Recognition of a bacterial LEA-2 domain protein by a minibinder

The target is a late embryogenesis abundant protein of the LEA-2 subgroup from an Acidobacteriota bacterium, possibly just one domain of it. Its site is formed mainly of strands and loops and mixes hydrophobic with charged side chains.

Target sequence: MHSSRQTRWWRRLGPVGLFVLGVTSLGSGCSPSIDIKEALEVTDITTGWYDVGLLEDGKAKLVPRISFRLHNVLEDNVSLVQLLGSFRLVLPDGTDDPEELGSATIRAIDLAGLEPGSTTIEFQMQSGLGYTGANQSRQEMMEHRLFQDAKLLLFAKHRSETWVKLGEYIIDRTLMLRGNLEN

Starting binder, 72 residues: MRLAIDTEEDLATYRSLSPRQKRKVDRFVRRMEEALALNPADEGPTFGPYSEEPDDEGRRVSASILPRVVPD

Folding the sequences together gives this model.
């Protein structure tokens, strides 16, 4: 509600009014926003190159993939969390490619929230871009010196707050089969 | 040495990609070229980019491209 111009000035309530509000502020205290990086633990992490299967062309098709769960370490319910995963190539000099290989988003925790000490279902993220080989085995592809490693940069957003990095996860040169990750 | 997309099949596949997918494939091939240049004694790769990202209409378009080593 908008106040008069005098009210707008004294909404900061000059030194005397501020003293009274200062006591109220100290007594009432604003709950700090949840530090989502400290509230959620990323657990049960599995990484690898997911085999999207052979199509009629007989070619191997590998995309980087991660699975994990979120665990609420707070004594309070955590609600409304979105995840953003950004897959990056790891360049030969060991640095991250500044350009994204692919990304994924997940609405990980809805309005009902995640109870204290509880863990979510398993989430899965993968890039839509990866490697194909003609008559090369998947192991030969991943062992090739020109096969570039990938990593996943994982971010979370609590409610309408800003994105916060939860972690970075190297994608192991491990073959992930469809049966292992269908769920 | 360079990597080129130059077979009829691969060119047709490449042309079917959205501009965004083309840029990603181009960058992926460029990263492979950079890795090859850092180790000139290596033979070129026998693998290449795979894309299964949706197009602008949400259709899943599977694309496999096998660039080959060509002289400069």
């Amino acid at each position: 509600m908008h106040s008069s111009r005098q009210t707008r000035w004294w909404r900061r309530l000059g030194p005397v009014g501020l003293f009274v509000l200062g006591v109220t502020s100290l007594g009432s205290g604003c709950s700090p926003s949840i530090d989502i990086k400290e509230a959620l633990e990323v657990t049960d992490i599995t990484t690898g190159w997911y085999d999207v299967g052979l199509l009629e062309d007989g070619k191997a098709k590998l995309v980087p993939r991660i699975s994990f769960r979120l665990h609420n370490v707070l004594e309070d319910n955590v609600s409304l969390v979105q995840l953003l995963g950004s897959f990056r190539l790891v360049l030969p000099d060991g640095t991250d490619d500044p350009e994204e290989l692919g990304s994924a988003t997940i609405r990980a925790i809805d309005l009902a929230g995640l109870e204290p000490g509880s863990t979510t279902i398993e989430f899965q993220m993968q890039s839509g871009l990866g490697y194909t080989g003609a008559n090369q085995s998947r192991q030969e592809m991943m062992e090739h010196r020109l096969f570039q490693d990938a990593k996943l940069l994982l971010f979370a957003k609590h409610r309408s707050e800003t994105w916060v990095k939860l972690g970075e996860y190297i994608i192991d040169r491990t073959l992930m089969l469809r049966g292992n990750l269908e769920n | 040495m360079r990597l080129a997309i130059d077979t009829e099949e691969d060119l047709a596949t490449y042309r079917s990609l959205s501009p965004r997918q083309k840029r990603k494939v181009d960058r992926f091939v460029r990263r492979m070229e950079e890795a090859l240049a850092l180790n000139p004694a290596d033979e070129g790769p026998t693998f290449g980019p795979y894309s299964e990202e949706p197009d602008d209409e949400g259709r899943r378009v599977s694309a496999s491209i096998l660039p080959r080593v060509v002289p400069d």

Nothing here is measured in a laboratory: every structure and every outcome is computed. The binder meets the site chiefly with its second helix and second strand, the latter making backbone hydrogen bonds to the target's Gly130 and Thr132. Each round mutates the current lead, initially the starting design, and is judged against it. Mutated residues always belong to the binder.

The first round combines Pro49 to Val and Glu52 to Asp, and per the model the pair probably enhances recognition. Position 49, in the second strand, only grazes the target's Gly130 and Thr132 before and after, while loop position 52 keeps its backbone hydrogen bond to the target's Gly128. Farther off, the binder's Met32 gains contact with the target's Tyr131, and its Ala35 with Leu146 and Gln148. Valine suits a strand better than proline does, but neither mutation can be credited alone. Both enter the lead.

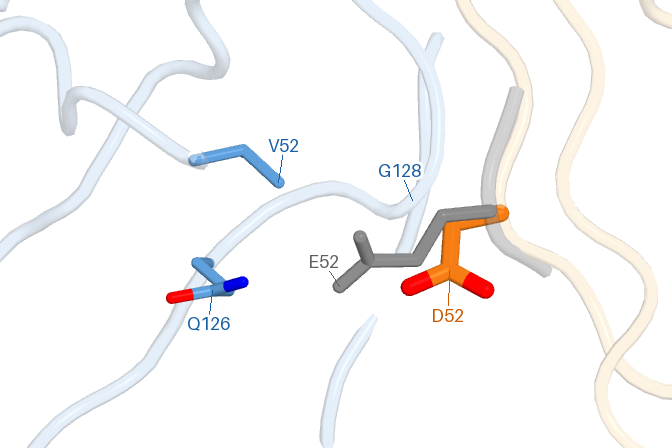
Glu52 to Asp near the target's Val52, Gln126 and Gly128, with the old side chain gray, the new one orange and target residues blue. Here and below, any dashes link polar atoms that lie close in one sampled model; the discussion ignores those that don't recur across predictions.

The prediction for Phe28 to Asn, in brief, is much worse. From the second helix, the phenyl ring lies against the target's Leu89, Leu101, Leu129, Gly130 and Tyr131, whereas asparagine hardly reaches this patch. A small polar amide is presumably a poor cover for so hydrophobic a surface. Phe28 stays.

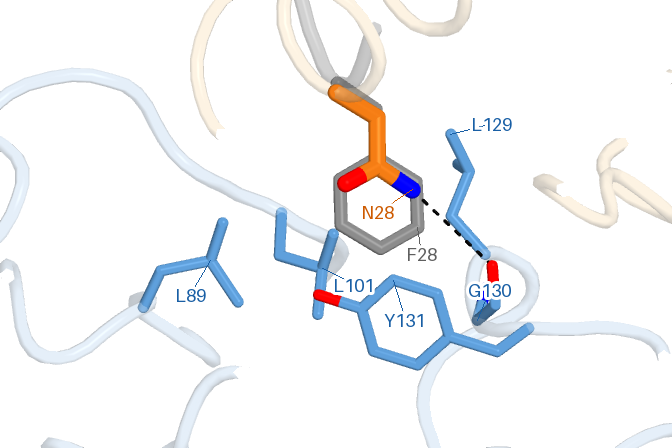
Phe28 to Asn with the target's Leu89, Leu101, Leu129, Gly130 and Tyr131.

Should the binder carry Glu9 to Gln and Leu36 to Phe, its affinity is expected to fall. Glu9, in the first helix, brushes the target's Lys59, and glutamine has no stable contact. Position 36, in the second helix, meets the target's Leu146 either way, but the binder's Met32 and Ala35 lose contacts with Tyr131 and Leu146, respectively. Lost charge attraction or crowding by the ring could be responsible. Neither mutation is kept.

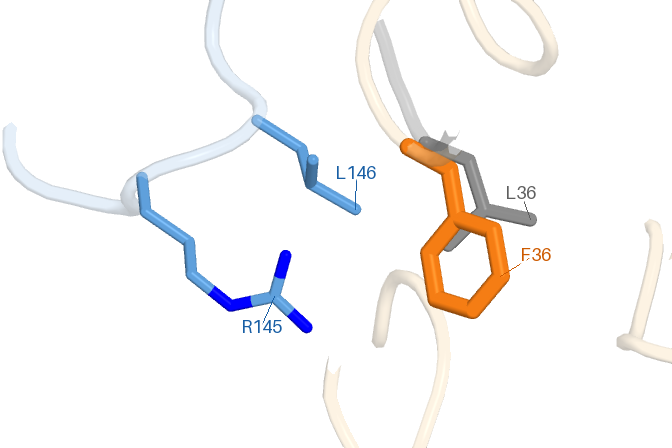
Leu36 to Phe with the target's Arg145 and Leu146.

Here Lys24 to Glu, together with Ile65 to Thr, lowers predicted binding sharply. Lys24, in the second helix, rests against the target's Leu129, and Ile65, in the third strand, lies just within reach of Thr132. The mutant cannot be placed reliably on the target, so its contacts are unknown. The charge reversal might be at fault, or the polar threonine might unsettle the binder's fold. The lead is unchanged.

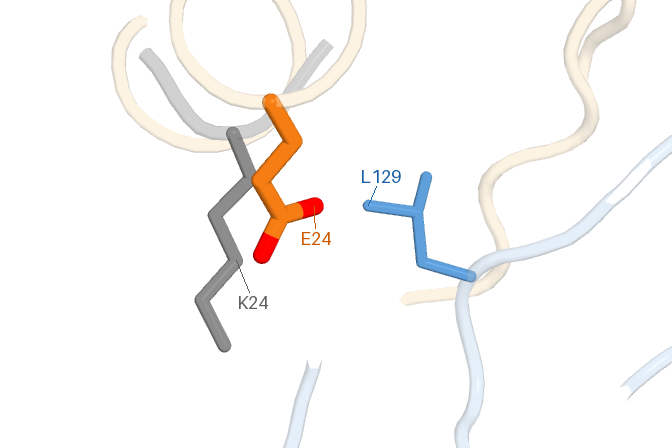
Lys24 to Glu with the target's Leu129.

Our model suggests that Tyr50 to Met greatly hinders recognition. The tyrosine extends from the second strand onto the target's Val52, Leu55, Lys61 and Val63. Methionine preserves the backbone hydrogen bond to Gly130 and the contact with Lys61, but exchanges the valines and Leu55 for the stretch from Leu129 to Thr132. A flexible hydrophobic chain apparently cannot replace the flat ring, and Tyr50 remains.

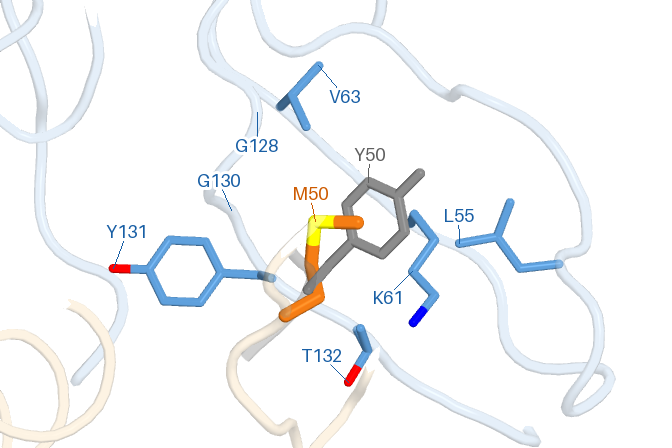
Tyr50 to Met with the target's Leu55, Lys61, Val63, Gly128, Gly130, Tyr131 and Thr132.

With Met32 to Ala installed, the design is predicted to be a far inferior binder. Methionine reaches from the second helix to the target's Tyr131 and Leu146, while alanine merely skims Gln148. The binder's Phe28 also loses its hold on Leu89, Leu101 and Gly130, which suggests that the long side chain both fills space and helps seat the helix. The mutation is dropped.

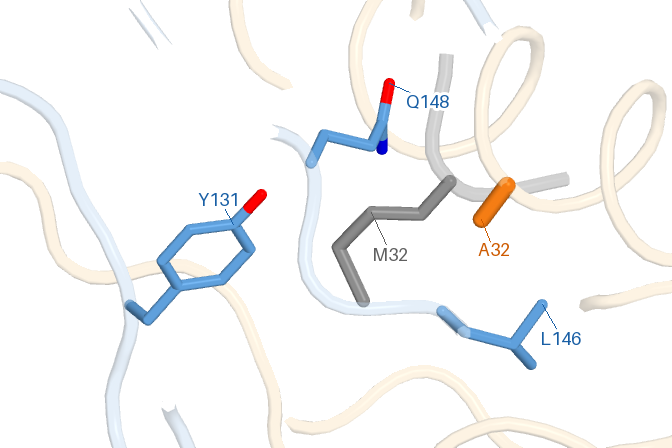
Met32 to Ala with the target's Tyr131, Leu146 and Gln148.

Per the model, Ala35 to Gly probably impairs recognition. The alanine methyl group, one helical turn beyond Met32, fits against the target's Leu146 and Gln148, and glycine leaves only faint contact with Pro92 and Gln148. The cost may come from the missing methyl group or from glycine's tendency to loosen a helix. Ala35 stays.

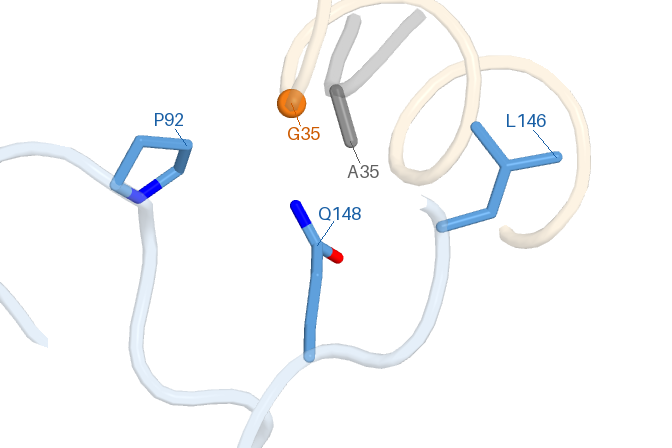
Ala35 to Gly with the target's Pro92, Leu146 and Gln148.

In a word, the forecast for Pro45 to Glu is better. The proline, in the second strand, has no lasting target contact in the current lead, whereas glutamate forms a hydrogen bond with the target's His144. The binder's Leu3 also comes against Leu146, although its Thr46 loses hydrogen bonds to Ala134 and Gln136. The new bond may help, as may relief from proline's backbone constraint. Glu45 joins the lead.

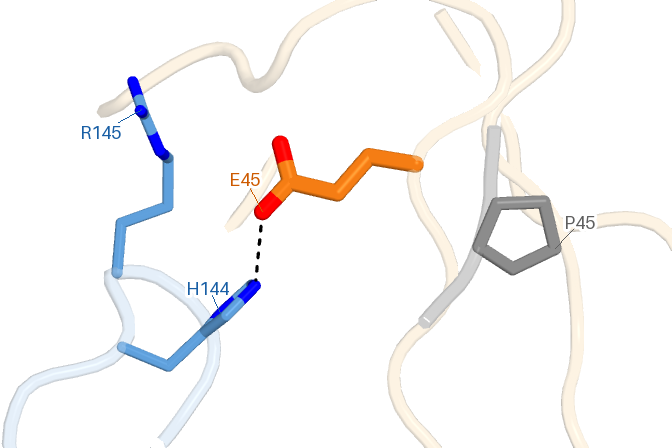
Pro45 to Glu with the target's His144 and Arg145.

If the binder takes on both Ala41 to Tyr and Tyr50 to Met, its computed affinity falls steeply. In the lead, the loop residue Ala41 lightly contacts the target's Arg145, and Tyr50 covers Val52, Lys61 and Val63. The model finds no dependable arrangement for the mutant complex. Since Met50 was very damaging by itself, the round says little about Tyr41. Both are discarded.

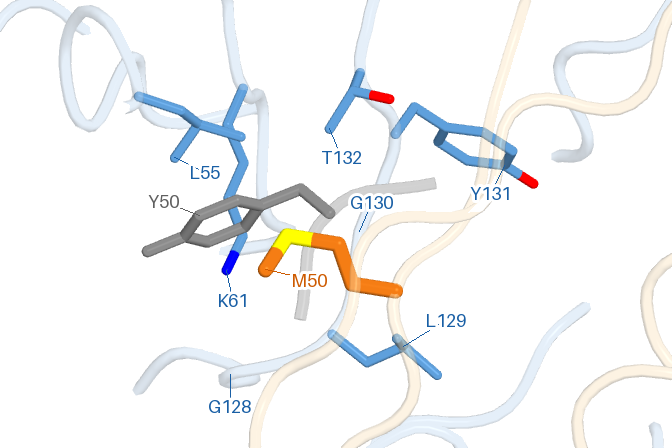
Tyr50 to Met with the target's Leu55, Lys61 and Gly128 through Thr132.

Leu3 to Gln lowers modelled binding markedly. Leucine, in the first strand, touches the target's Leu146, and glutamine makes no consistent contact. That seems a small loss for so large an effect, so the leucine may also support the binder's own hydrophobic core. It is retained.

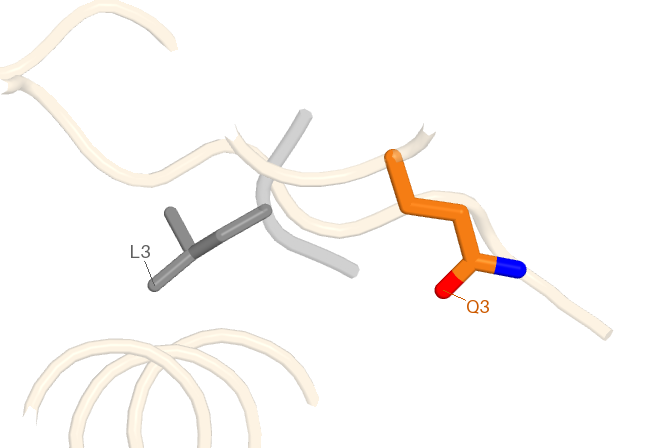
Leu3 to Gln, with the old binder laid onto the new pose and no target residue near enough to draw.

The model suggests that Ala35 to Leu has little effect on recognition. Leucine meets the same target residues as alanine, Leu146 and Gln148. Read alongside the glycine result, this implies that the position benefits from a helix-friendly side chain but gains nothing from extra bulk. The lead keeps alanine.

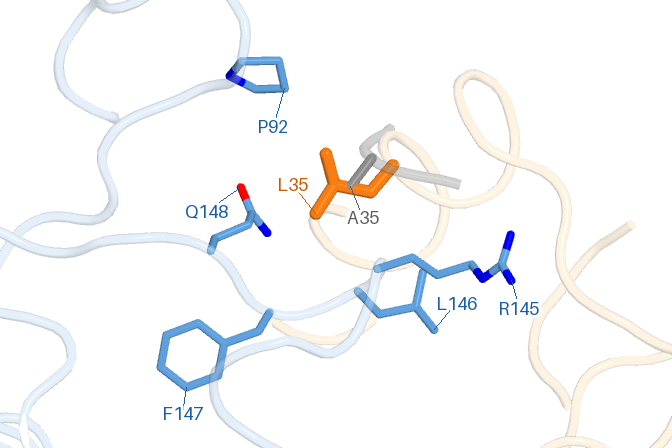
Ala35 to Leu with the target's Pro92 and Arg145 through Gln148.

With Ala41 to Ser in place, the design is expected to be an equivalent binder. Serine turns a glancing contact with the target's Arg145 into a closer one with a hydrogen bond. Elsewhere hydrogen bonds both form and break, the one from the binder's Glu45 to His144 being among those lost. These exchanges may simply cancel, and serine is not adopted.

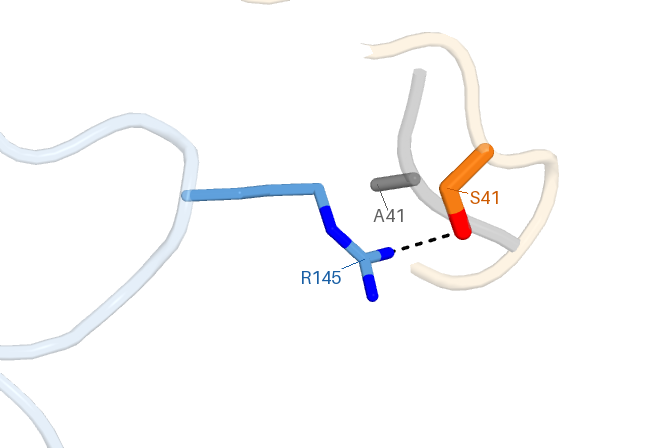
Ala41 to Ser with the target's Arg145.

According to the model, Phe47 to Tyr probably impairs recognition. This second-strand ring sits among the target's Tyr131, Met141, His144, Leu146 and Phe147. Tyrosine keeps all of them and adds a hydrogen bond to the backbone of Met141, so the contacts alone do not explain the decline. That bond may fail to repay the cost of taking a hydroxyl out of water and into a largely nonpolar pocket. Phe47 stays.

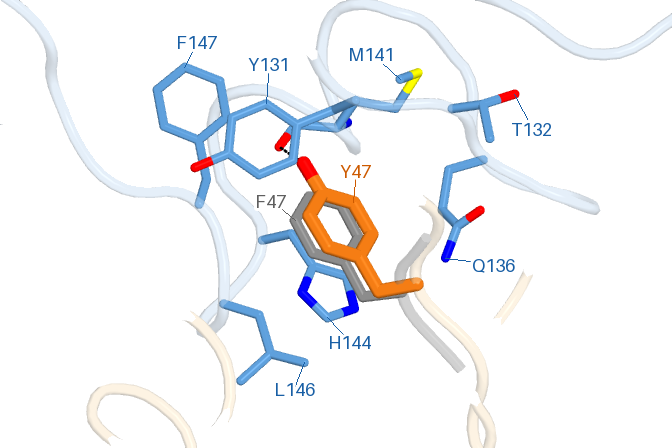
Phe47 to Tyr with the target's Tyr131, Thr132, Gln136, Met141, His144, Leu146 and Phe147.

The computed verdict on Pro67 to Tyr is, in a word, better. Neither residue makes persistent contact with the target from this spot in the third strand. The binder's Ser64 gains contact with the target's Thr132, while Phe28 and Ala35 lose theirs with Leu129 and Leu146. These shifts offer no clear explanation, though replacing proline may steady the binder's sheet. Tyr67 is carried forward.

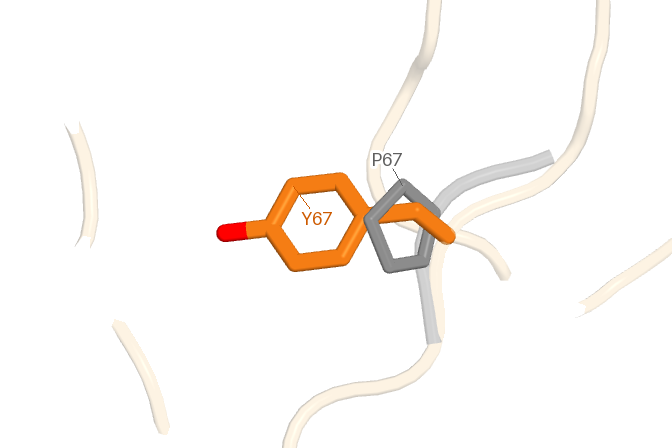
Pro67 to Tyr, with no target residue near enough to draw.

Should the binder carry Tyr50 to Ser, its affinity is predicted to fall. Serine holds the backbone bond to the target's Gly130 and still touches Lys61, but is too short for Val52 and Val63. Methionine lost the same valines, which points to their importance, although it does not explain why methionine cost more. Serine is not kept.

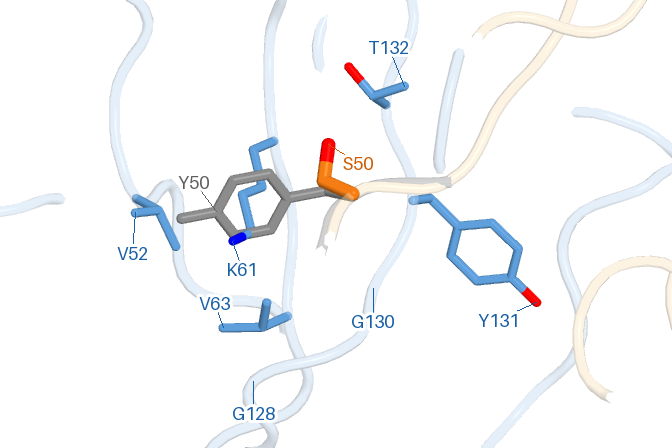
Tyr50 to Ser with the target's Val52, Lys61, Val63, Gly128, Gly130, Tyr131 and Thr132.

Here Tyr50 to Phe keeps predicted binding steady. Phenylalanine retains the target's Val52, Lys61 and Val63 and the backbone bond to Gly130, and also reaches Leu55. Across the variants at this position, the aromatic ring appears to matter and the hydroxyl to be dispensable. The lead keeps tyrosine.

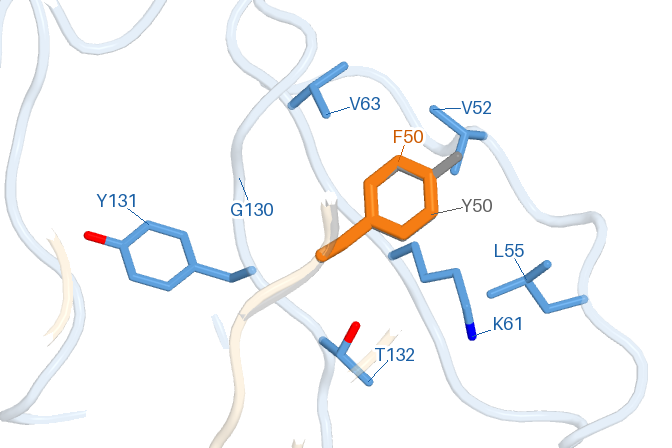
Tyr50 to Phe with the target's Val52, Leu55, Lys61, Val63, Gly130, Tyr131 and Thr132.

Our model suggests that Pro40 to Asp leaves recognition about the same. This loop position bonds to the target's Arg145 through its backbone, which either residue can do, and the new carboxylate forms no salt bridge with the arginine. That probably accounts for the indifference, and the lead stands.

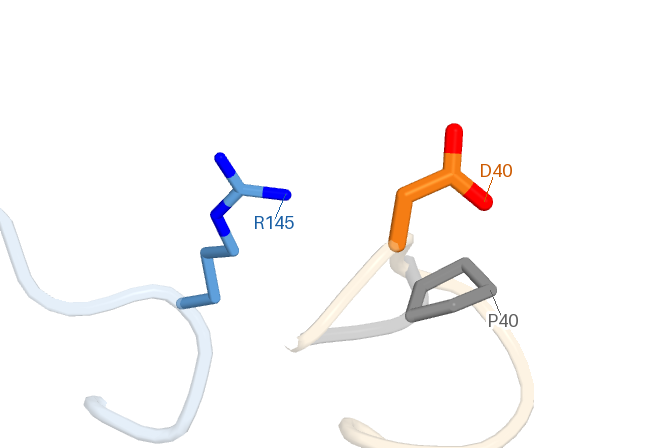
Pro40 to Asp with the target's Arg145.

The best design overall carries Pro45 to Glu, Pro49 to Val, Glu52 to Asp and Pro67 to Tyr. It is predicted to bind far better than the start, with a confidently modelled interface.

Final binder: MRLAIDTEEDLATYRSLSPRQKRKVDRFVRRMEEALALNPADEGETFGVYSDEPDDEGRRVSASILYRVVPD

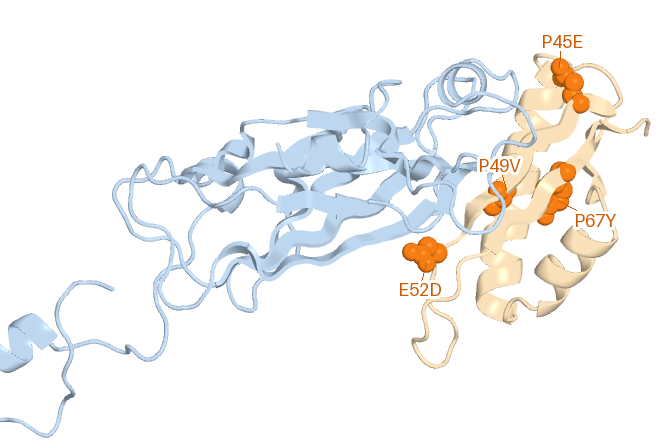
The final complex, with the target pale blue, the binder pale orange and side chains that differ from the start as orange spheres.

For this target, the predictions favor a hydrophobic helix face beside a strand that pairs with the target's Gly130 and Thr132. On the helix, they favor phenylalanine at binder position 28 over the target's Leu89, Leu101 and Tyr131, a long nonpolar side chain at 32 against Leu146, and alanine or leucine at 35. On the strand, they favor phenylalanine over tyrosine at 47, in the pocket by the target's Met141 and Phe147, and either ring at 50, over Val52 and Val63. Leucine is preferred at binder position 3. The binder's Arg27 and Arg31 form salt bridges with the target's Glu99 and Asp97 in both the starting and final models, but their worth is untested.

The predictions disfavor shrinking these hydrophobic side chains or making them polar, replacing the ring at 50 with methionine or serine, and putting glycine at 35. Added polar groups near the target's Arg145, at binder positions 40 and 41, bring no computed gain. Every improving round removes a proline from a binder strand, though at 49 only in company with another mutation, and the bond from Glu45 to the target's His144 is absent from the final model. The inference is that well-formed strands, presenting the existing hydrophobic side chains, count for more here than extra hydrogen bonds.